The target is a Uma2 family endonuclease from Oscillatoriophycideae.

Target sequence: MSPTSDNLAQETNHNKIALNFAANLKFALKGQAYDIYIGDVRLWIPDYSQYTYPDTMVIQGKPIYTGKGKTTVMNPLLIVEVLSKSTRNYDQGEKFLYYRSIPHFQEYILIDQARYHVIQYTKTSEEKWLLTEQTSEAAILELNNIDFTINFSDIYEGINFEENDES

Starting minibinder sequence: RAGDYETVRIELDGDDLYVEADDELVASVDLDDGTDLDATPVVDSVVAPALYFAPNHSREELEAQAQAAVDEYRARRAAQ

This is the structural model for those sequences.
């Protein structure tokens, strides 16, 4: 299906938010034993026989690939997804179910592109997940498993919500 | 199917560690990706998937296989 101009605006905002987050994260993790993957790197989830393409994945240490091609990984520590109206329920429902079966997976960040809204899930030592939400323009996201903080002004840099009809 | 494999081994192939379950490649790790092997838990990175696919195997034996493969890789790199 060819995109409409509204779809292109959503893809632009989605792309900018994903880039803002990944660029800040990459800079903060420089020289440390993390690999950061965006967009086109596929995730294999064996327990559910599912492949996904997270907007950002962080792997601590070496990537574990499935098969020979070094194109599909199995061991993210952190996954970041930028939400759209069409994917919001899937990203919070079935996709999160799949990701929780990954032993290395500790933290899940969901970033709304239609307003200041970030949902953070953090795995606890008791096999439980803590949900934290922040909705203030002045909020600060602090990751729990990586020494990294980011202001919403940086996450949403260059984003004009008036261009987003999904609010 | 994960957990249904009868055999598993960890082998060096070129610059990669391979996990083979019932003679099928099920996971791999790249040793020549620019990271420091001493600072990265490479052995654990291949043993975990090996036990995931074939859980009825000795962790200690798999760790020894993985370490031997890493040592072989280091020896080859030192000779170049």
């Amino acid at each position: 299906m060819s995109p409409t101009s509204d779809n292109l605006a959503q893809e632009t905002n989605h792309n900018k938010i994903a880039l803002n987050f990944a660029a800040n994260l990459k800079f903060a993790l420089k020289g440390q034993a993390y690999d950061i993957y965006i967009g086109d790197v596929r995730l294999w989830i064996p327990d559910y026989s599912q492949y996904t393409y997270p907007d950002t994945m962080v792997i601590q240490g070496k990537p574990i690939y499935t098969g020979k091609g070094k194109t599909t990984v199995m061991n993210p520590l952190l996954i970041v997804e930028v939400l759209s109206k069409s994917t919001r329920n899937y990203d919070q429902g079935e996709k999160f179910l799949y990701y929780r079966s990954i032993p290395h997976f500790q933290e899940y960040i969901l970033i709304d592109q239609a307003r200041y809204h970030v949902i953070q899930y953090t795995k606890t030592s008791e096999e439980k997940w803590l949900l934290t939400e922040q909705t203030s323009e002045a909020a600060i996201l602090e990751l729990n498993n990586i020494d990294f903080t980011i202001n919403f002004s940086d996450i949403y840099e260059g984003i004009n919500f008036e261009e987003n009809d999904e609010s | 199917r994960a957990g249904d494999y009868e055999t598993v081994r960890i082998e060096l192939d070129g610059d990669d560690l391979y996990v083979e379950a019932d003679d099928e490649l099920v996971a791999s790790v790249d040793l020549d990706d620019g990271t420091d092997l001493d600072a990265t838990p490479v052995v654990d990175s291949v043993v975990a998937p090996a036990l995931y696919f074939a859980p009825n195997h000795s962790r200690e034996e798999l760790e020894a296989q993985a370490q031997a493969a890493v040592d072989e890789y280091r020896a080859r790199r030192a000779a170049q």

All structures and binding outcomes here are computer predictions, not measurements.

## Val29 and Asp30

What do p.Val29Thr and p.Asp30Glu do in the binder's third strand? Computed binding goes down from the starting baseline. Val29 lies against the target's Lys62 and Ile64, while Asp30 makes a backbone hydrogen bond to Lys62 and a salt bridge with Lys70. Threonine adds polarity and glutamate adds length, and either might disturb this fit, but the new complex is too uncertain to tell.

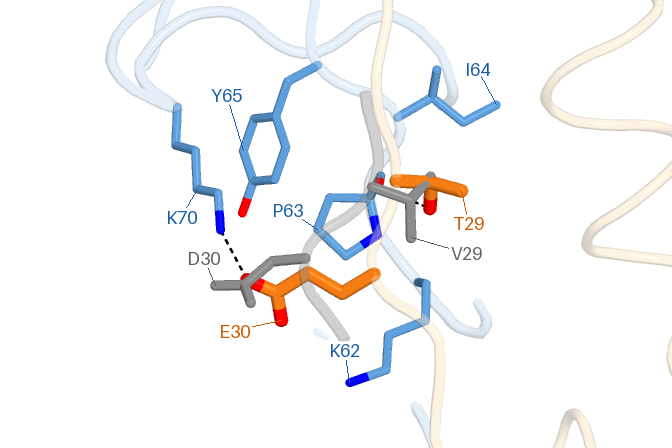
p.Val29Thr and p.Asp30Glu near target Lys62, Ile64 and Lys70, with old side chains gray, new ones orange and target residues blue. Only one of the repeated predictions is pictured each time, with dashes for its possible hydrogen bonds; the text goes by what most predictions agree on, which may be fewer bonds.

## Asp16 and Leu25

How does the binder fare with p.Asp16Glu in its second strand and p.Leu25Asn in its third? Predicted affinity is much lower. In the baseline, Asp16 pairs with the target's Lys70, and Leu25 rests on Gly67 and Lys68. Losing leucine's nonpolar surface or shifting the acid could be responsible, though no reliable arrangement emerges for this design.

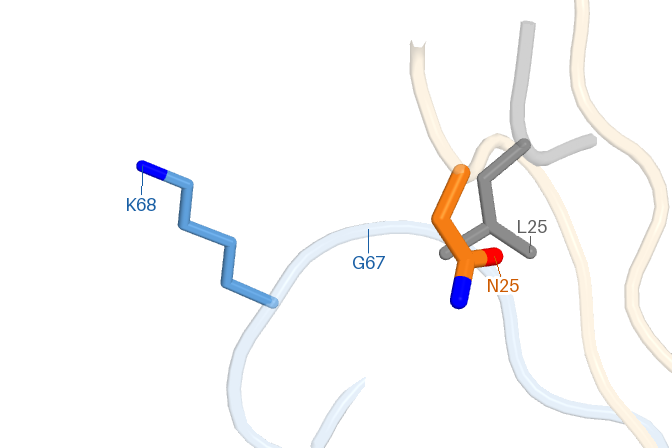
p.Leu25Asn beside target Gly67 and Lys68.

## Ala27

What follows from p.Ala27Gly alone, in the third strand? The predicted effect is strongly negative. Ala27 only grazes the target's Ile64 and Tyr65, so its contacts explain little. Glycine's flexibility may loosen the strand, whose next residue, Ser28, bonds backbone to backbone with target Tyr65, but the modelled complex is too doubtful to confirm this.

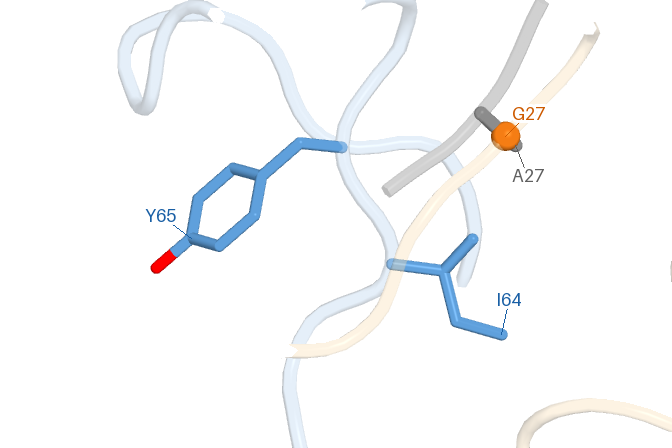
p.Ala27Gly near target Ile64 and Tyr65.

## Glu20 and Ala48

What happens with p.Glu20Tyr in the second strand and p.Ala48Glu in the first helix? Computed binding goes up sharply, and this design becomes the baseline. Neither original residue has a steady contact with the target. Now Tyr20 brushes the target's Lys68 and Glu48 hydrogen-bonds to its His104, while binder Tyr52 lies less closely against target Asp47. The new bond may help, but the replacements arrive together and neither can claim the gain.

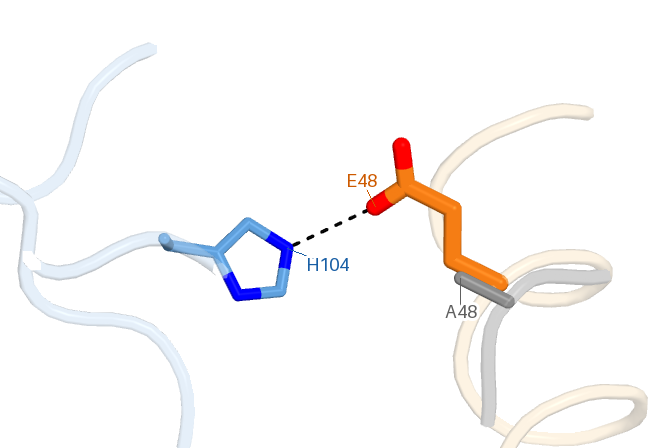
p.Ala48Glu beside target His104.

## Tyr18 and Tyr52

How do p.Tyr18Gln in the second strand and p.Tyr52Lys in the helix compare with the new baseline? By the model, this design is far less likely to bind. Gln18 gives up the tyrosine's contact with target Lys68. Lys52 forms a salt bridge with target Asp47, but lacks the ring that lay against Pro46 and Pro103. The third strand's contacts shift too. The charge pair apparently cannot make up for these losses.

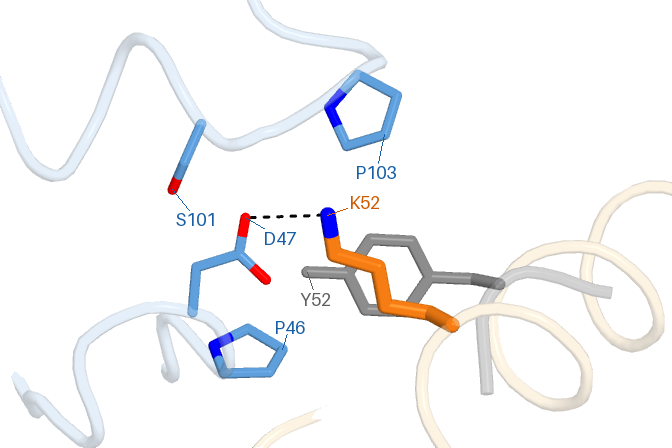
p.Tyr52Lys among target Pro46, Asp47, Ser101 and Pro103.

## Tyr52 and Phe53

What about the helix neighbors p.Tyr52Phe and p.Phe53Leu? The pair is computed to be highly unfavorable. Without a hydroxyl, Phe52 cannot hydrogen-bond to the target's Asp47, and it also leaves Pro103. Leu53 loses the hold that phenylalanine has on the target's Pro46 and Met74. This patch seems to need more than nonpolar character alone.

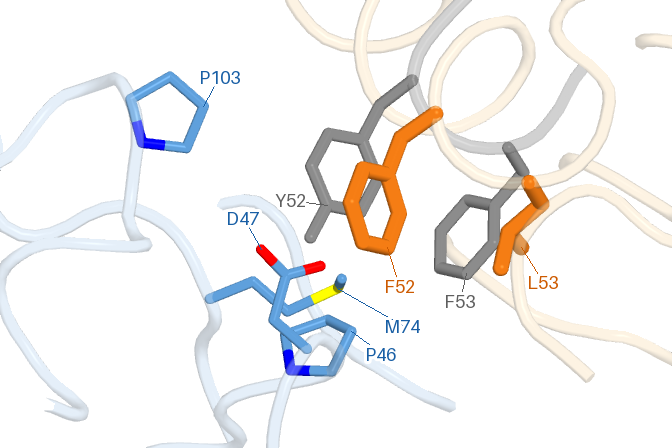
p.Tyr52Phe and p.Phe53Leu near target Pro46, Asp47, Met74 and Pro103.

## Leu25 and Ser45

What comes of p.Leu25Phe in the third strand with p.Ser45Ala in the helix? Predicted affinity falls a long way. Ala45 settles against target Ile64, while Phe25 sits on the target's Thr66 and Gly67 instead of Gly67 and Lys68. Binder Tyr18 also loses Lys68, and binder Ser28 loses its hydrogen bond to the Gly67 backbone. The bulky ring may be displacing this target loop.

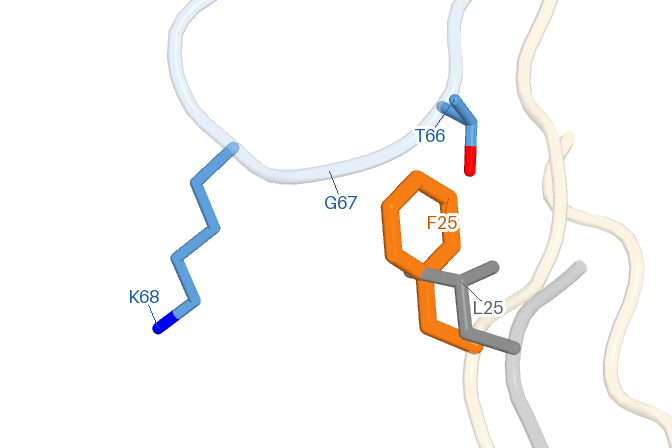
p.Leu25Phe beside target Thr66, Gly67 and Lys68.

## Glu48 and Tyr52

How does the helix respond to p.Glu48Ala and p.Tyr52Arg? The predicted effect is positive, and both enter the baseline. Returning to Ala48 removes the bond to target His104, so that bond is evidently dispensable here. Arg52 keeps tyrosine's contacts with the target's Pro46 and Pro103, forms a salt bridge with Asp47 and hydrogen-bonds to the Ser101 backbone. Its broad, charged tip plausibly does what lysine's does not, although neither is tested alone. Elsewhere, binder Leu37 gains the target's Gly61 and Lys62, and binder Phe53 loses Met74.

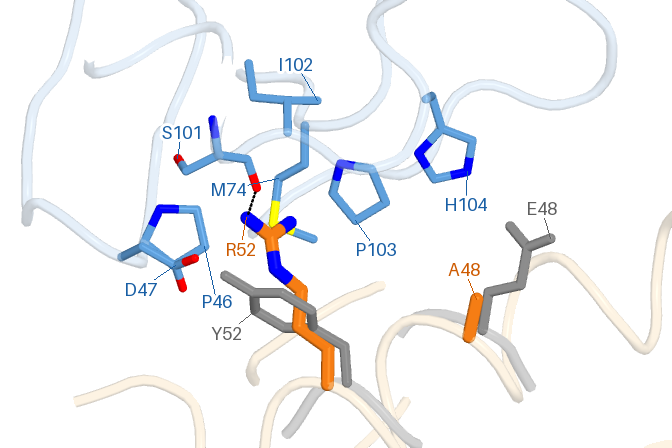
p.Tyr52Arg and p.Glu48Ala near target Pro46, Asp47, Ser101, Pro103 and His104.

## Val8 and Ala27

What is the effect of p.Val8Ile in the first strand and p.Ala27Phe in the third? Computed binding drops steeply. Position 8 has no steady target contact either way. Phe27 reaches the target's Ile64 and Met74, which alanine only skims, but binder Leu37 loses target Gly61 and binder Arg52 loses target Pro46. The ring may wedge the partners into a poorer fit.

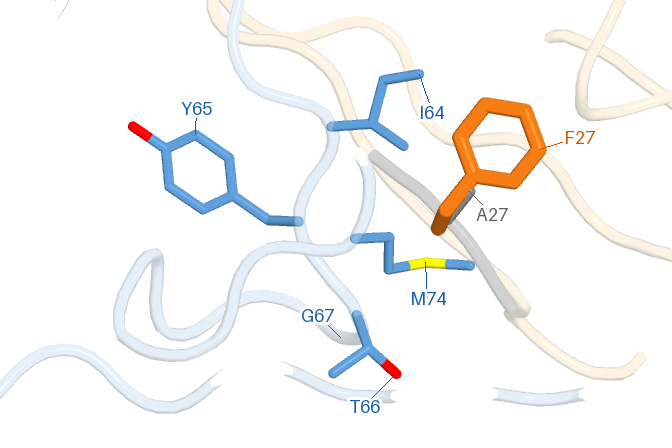
p.Ala27Phe near target Ile64, Tyr65 and Met74.

## Leu25 and Phe53

Where do p.Leu25Phe and the helix replacement p.Phe53Trp leave the design? It is much less likely to bind, by the model, which finds no dependable placement. In the baseline, Leu25 covers the target's Gly67 and Lys68, and Phe53 meets its Pro46. Both side chains grow, so crowding is plausible. Both designs containing Phe25 fare badly, though each carries another replacement.

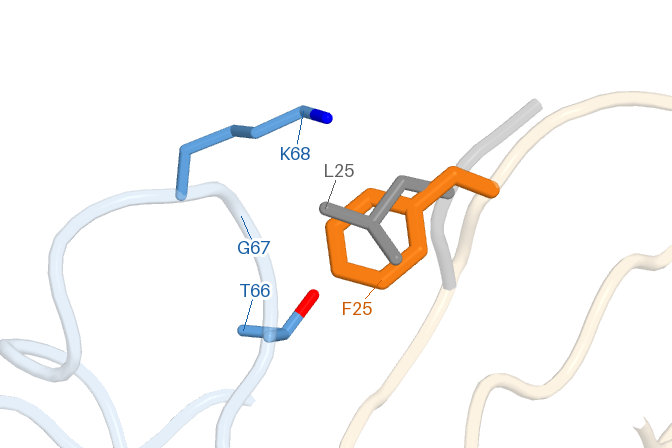
p.Leu25Phe near target Thr66, Gly67 and Lys68.

## Leu51 and Arg52

What do p.Leu51Ala and p.Arg52His do in the helix? They are computed to be very unfavorable, and the complex becomes uncertain. Leu51 has no steady target contact, though it could support the binder's fold. Histidine is shorter than arginine and mostly uncharged, so it probably cannot reproduce the links to the target's Asp47 and Ser101.

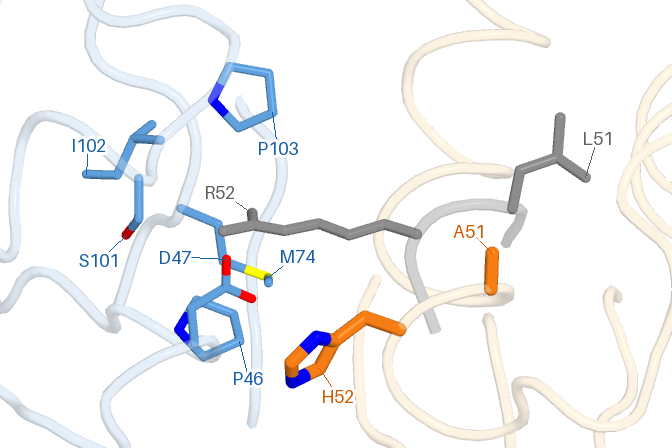
p.Arg52His and p.Leu51Ala near target Pro46, Asp47, Ser101 and Pro103.

## Tyr20 and Arg52

How do p.Tyr20Arg and p.Arg52Glu play out? Predicted affinity is far lower, with no trustworthy structure to inspect. Judging from the baseline, Arg20 would put a positive charge near target Lys68, and Glu52 would trade the salt bridge with target Asp47 for a meeting of two acids. Repulsion at either site could account for the result.

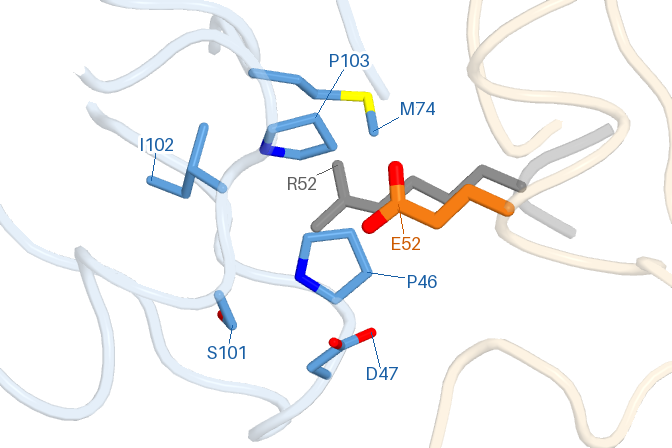
p.Arg52Glu near target Pro46, Asp47, Ser101 and Pro103.

## Ser45 and Arg52

What changes with p.Ser45Leu and p.Arg52Trp in the helix? Computed binding is about the same, and the baseline stays. Leu45 leans on the target's Lys62 and Ile64, which serine hardly reaches. Trp52 gives up the salt bridge and the Ser101 bond, but hydrogen-bonds to target Asp47 and spreads over Pro46, Met74, Ile102 and Pro103. Added nonpolar contact may offset the lost polar links.

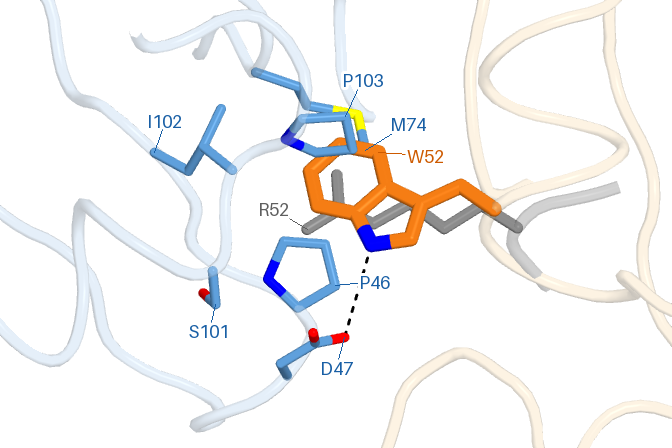
p.Arg52Trp among target Pro46, Asp47, Met74, Ile102 and Pro103.

## Pro49

What does p.Pro49Ile do by itself in the helix? Predicted affinity is higher, and Ile49 joins the baseline. Proline contacts only the target's Ile64, whereas isoleucine also reaches Met74 and His104. Binder Ala2 gains a backbone hydrogen bond with target Pro46 and nestles against it and Asp47, although binder Leu37 and Arg52 lose some contact. The branched side chain probably fills this largely nonpolar site better, and removing proline may also relax the helix.

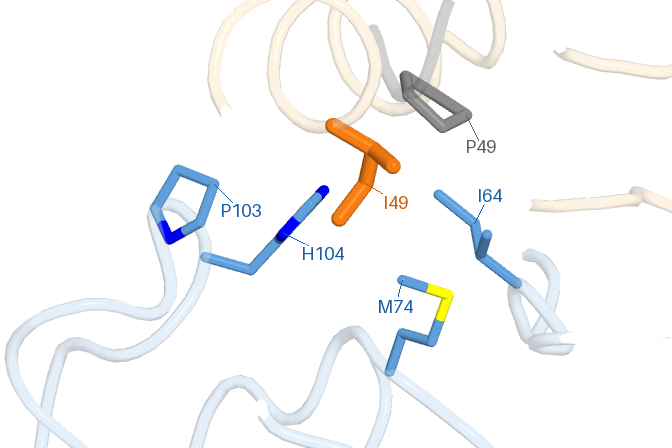
p.Pro49Ile among target Ile64, Met74, Pro103 and His104.

## Ser45

How does p.Ser45Tyr fare one helical turn away? The predicted effect is heavily negative. In the current baseline, Ser45 hydrogen-bonds to target His104 through both backbone and side chain. Tyr45 trades these bonds for one to the target's Gln60 backbone and rests against Ile64 and His104. The lost bonds or the ring's bulk may be to blame. Size alone is a doubtful explanation, since leucine appears tolerated in the earlier design with Pro49 and Trp52.

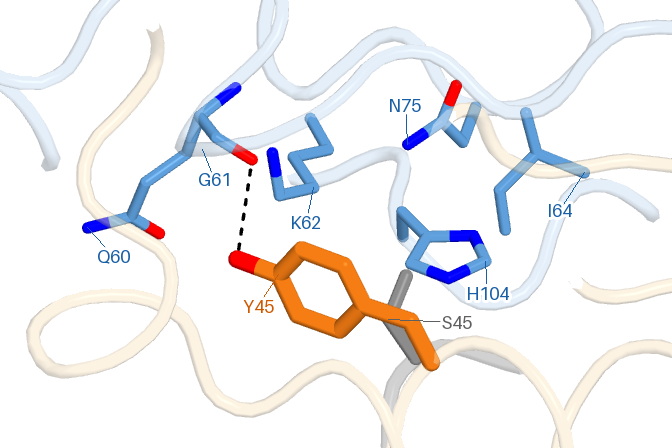
p.Ser45Tyr near target Gln60, Ile64 and His104.

## Leu37 and Phe53

What results from p.Leu37Ser in a loop and p.Phe53Gly in the helix? Computed binding goes down. Ser37 still touches target Lys62, but Gly53 has no side chain to replace the ring against the target's Pro46 and Met74. Binder Ala2 also lets go of Pro46. The contacts point toward the missing ring, though the replacements are not tested separately.

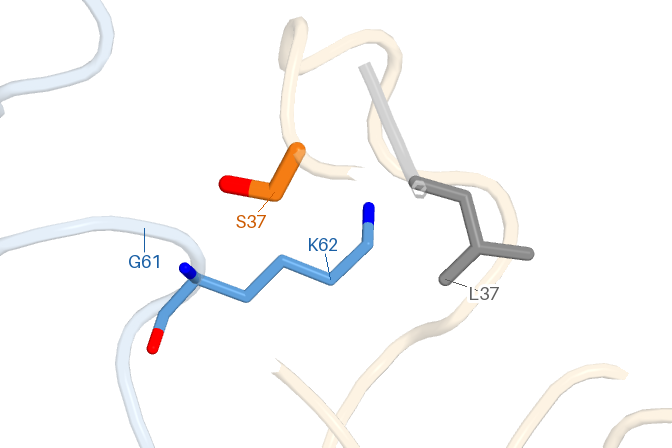
p.Leu37Ser beside target Gly61 and Lys62.

## Leu31

What does the loop replacement p.Leu31Met do? The predicted effect is neutral, and the baseline keeps leucine. Both residues hydrogen-bond to target Lys62 through their backbone, which probably explains why a similar side chain makes little difference.

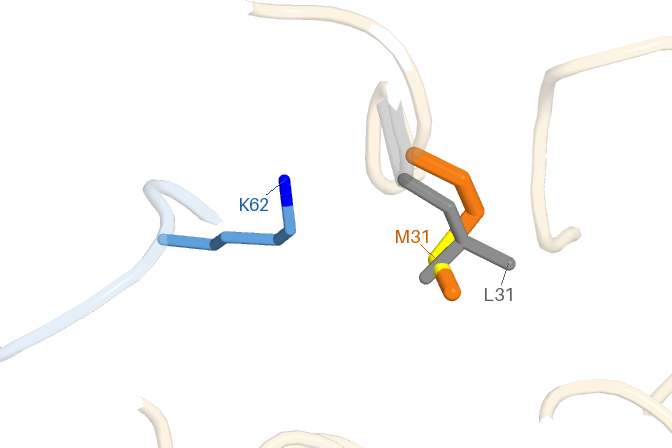
p.Leu31Met beside target Lys62.

## What the target wants

The best design overall carries p.Glu20Tyr, p.Pro49Ile and p.Tyr52Arg. Its modelled interface is confident, and its predicted affinity is far higher than at the start.

Final sequence: RAGDYETVRIELDGDDLYVYADDELVASVDLDDGTDLDATPVVDSVVAIALRFAPNHSREELEAQAQAAVDEYRARRAAQ

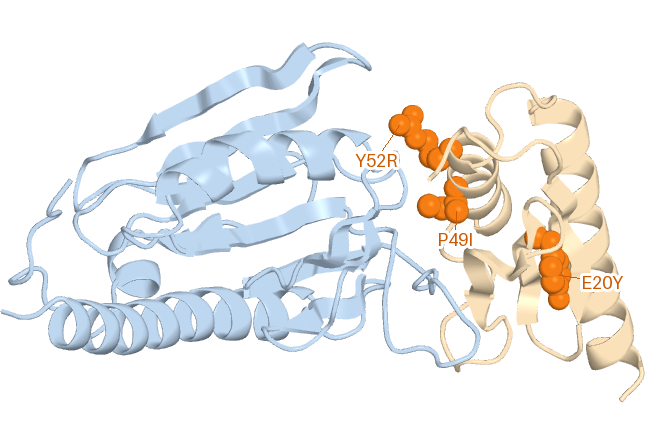
The final complex, with the target pale blue, the binder pale orange and side chains that differ from the start as orange spheres.

Along the target's loop from Gly61 to Lys70, the predictions favor keeping the binder's strand pairing, with Ser28 bonded to the backbone of target Tyr65. They favor modest nonpolar side chains at binder Leu25, Ala27 and Val29, and the ring of binder Tyr18 against target Lys68. Acids meet the target's lysines, with binder Asp16 and Asp30 at Lys70 and binder Asp33 at Lys62. Binder Tyr20 is retained, though its contacts do not explain a benefit.

In the binder's helix, the predictions favor a branched nonpolar Ile49 against the target's Ile64, Met74 and His104, a small polar Ser45 beside His104, and an aromatic Phe53 against Pro46 and Met74. Binder position 52 seems to need a large side chain that both bonds to target Asp47 and covers Pro103, as arginine and tryptophan do.

The clearest things to avoid, by the model, are glycine at binder position 27 and tyrosine at 45, each tested alone. Paired replacements also caution against phenylalanine at 25 or 27, against lysine, phenylalanine, histidine or glutamate at 52, and against replacing Phe53.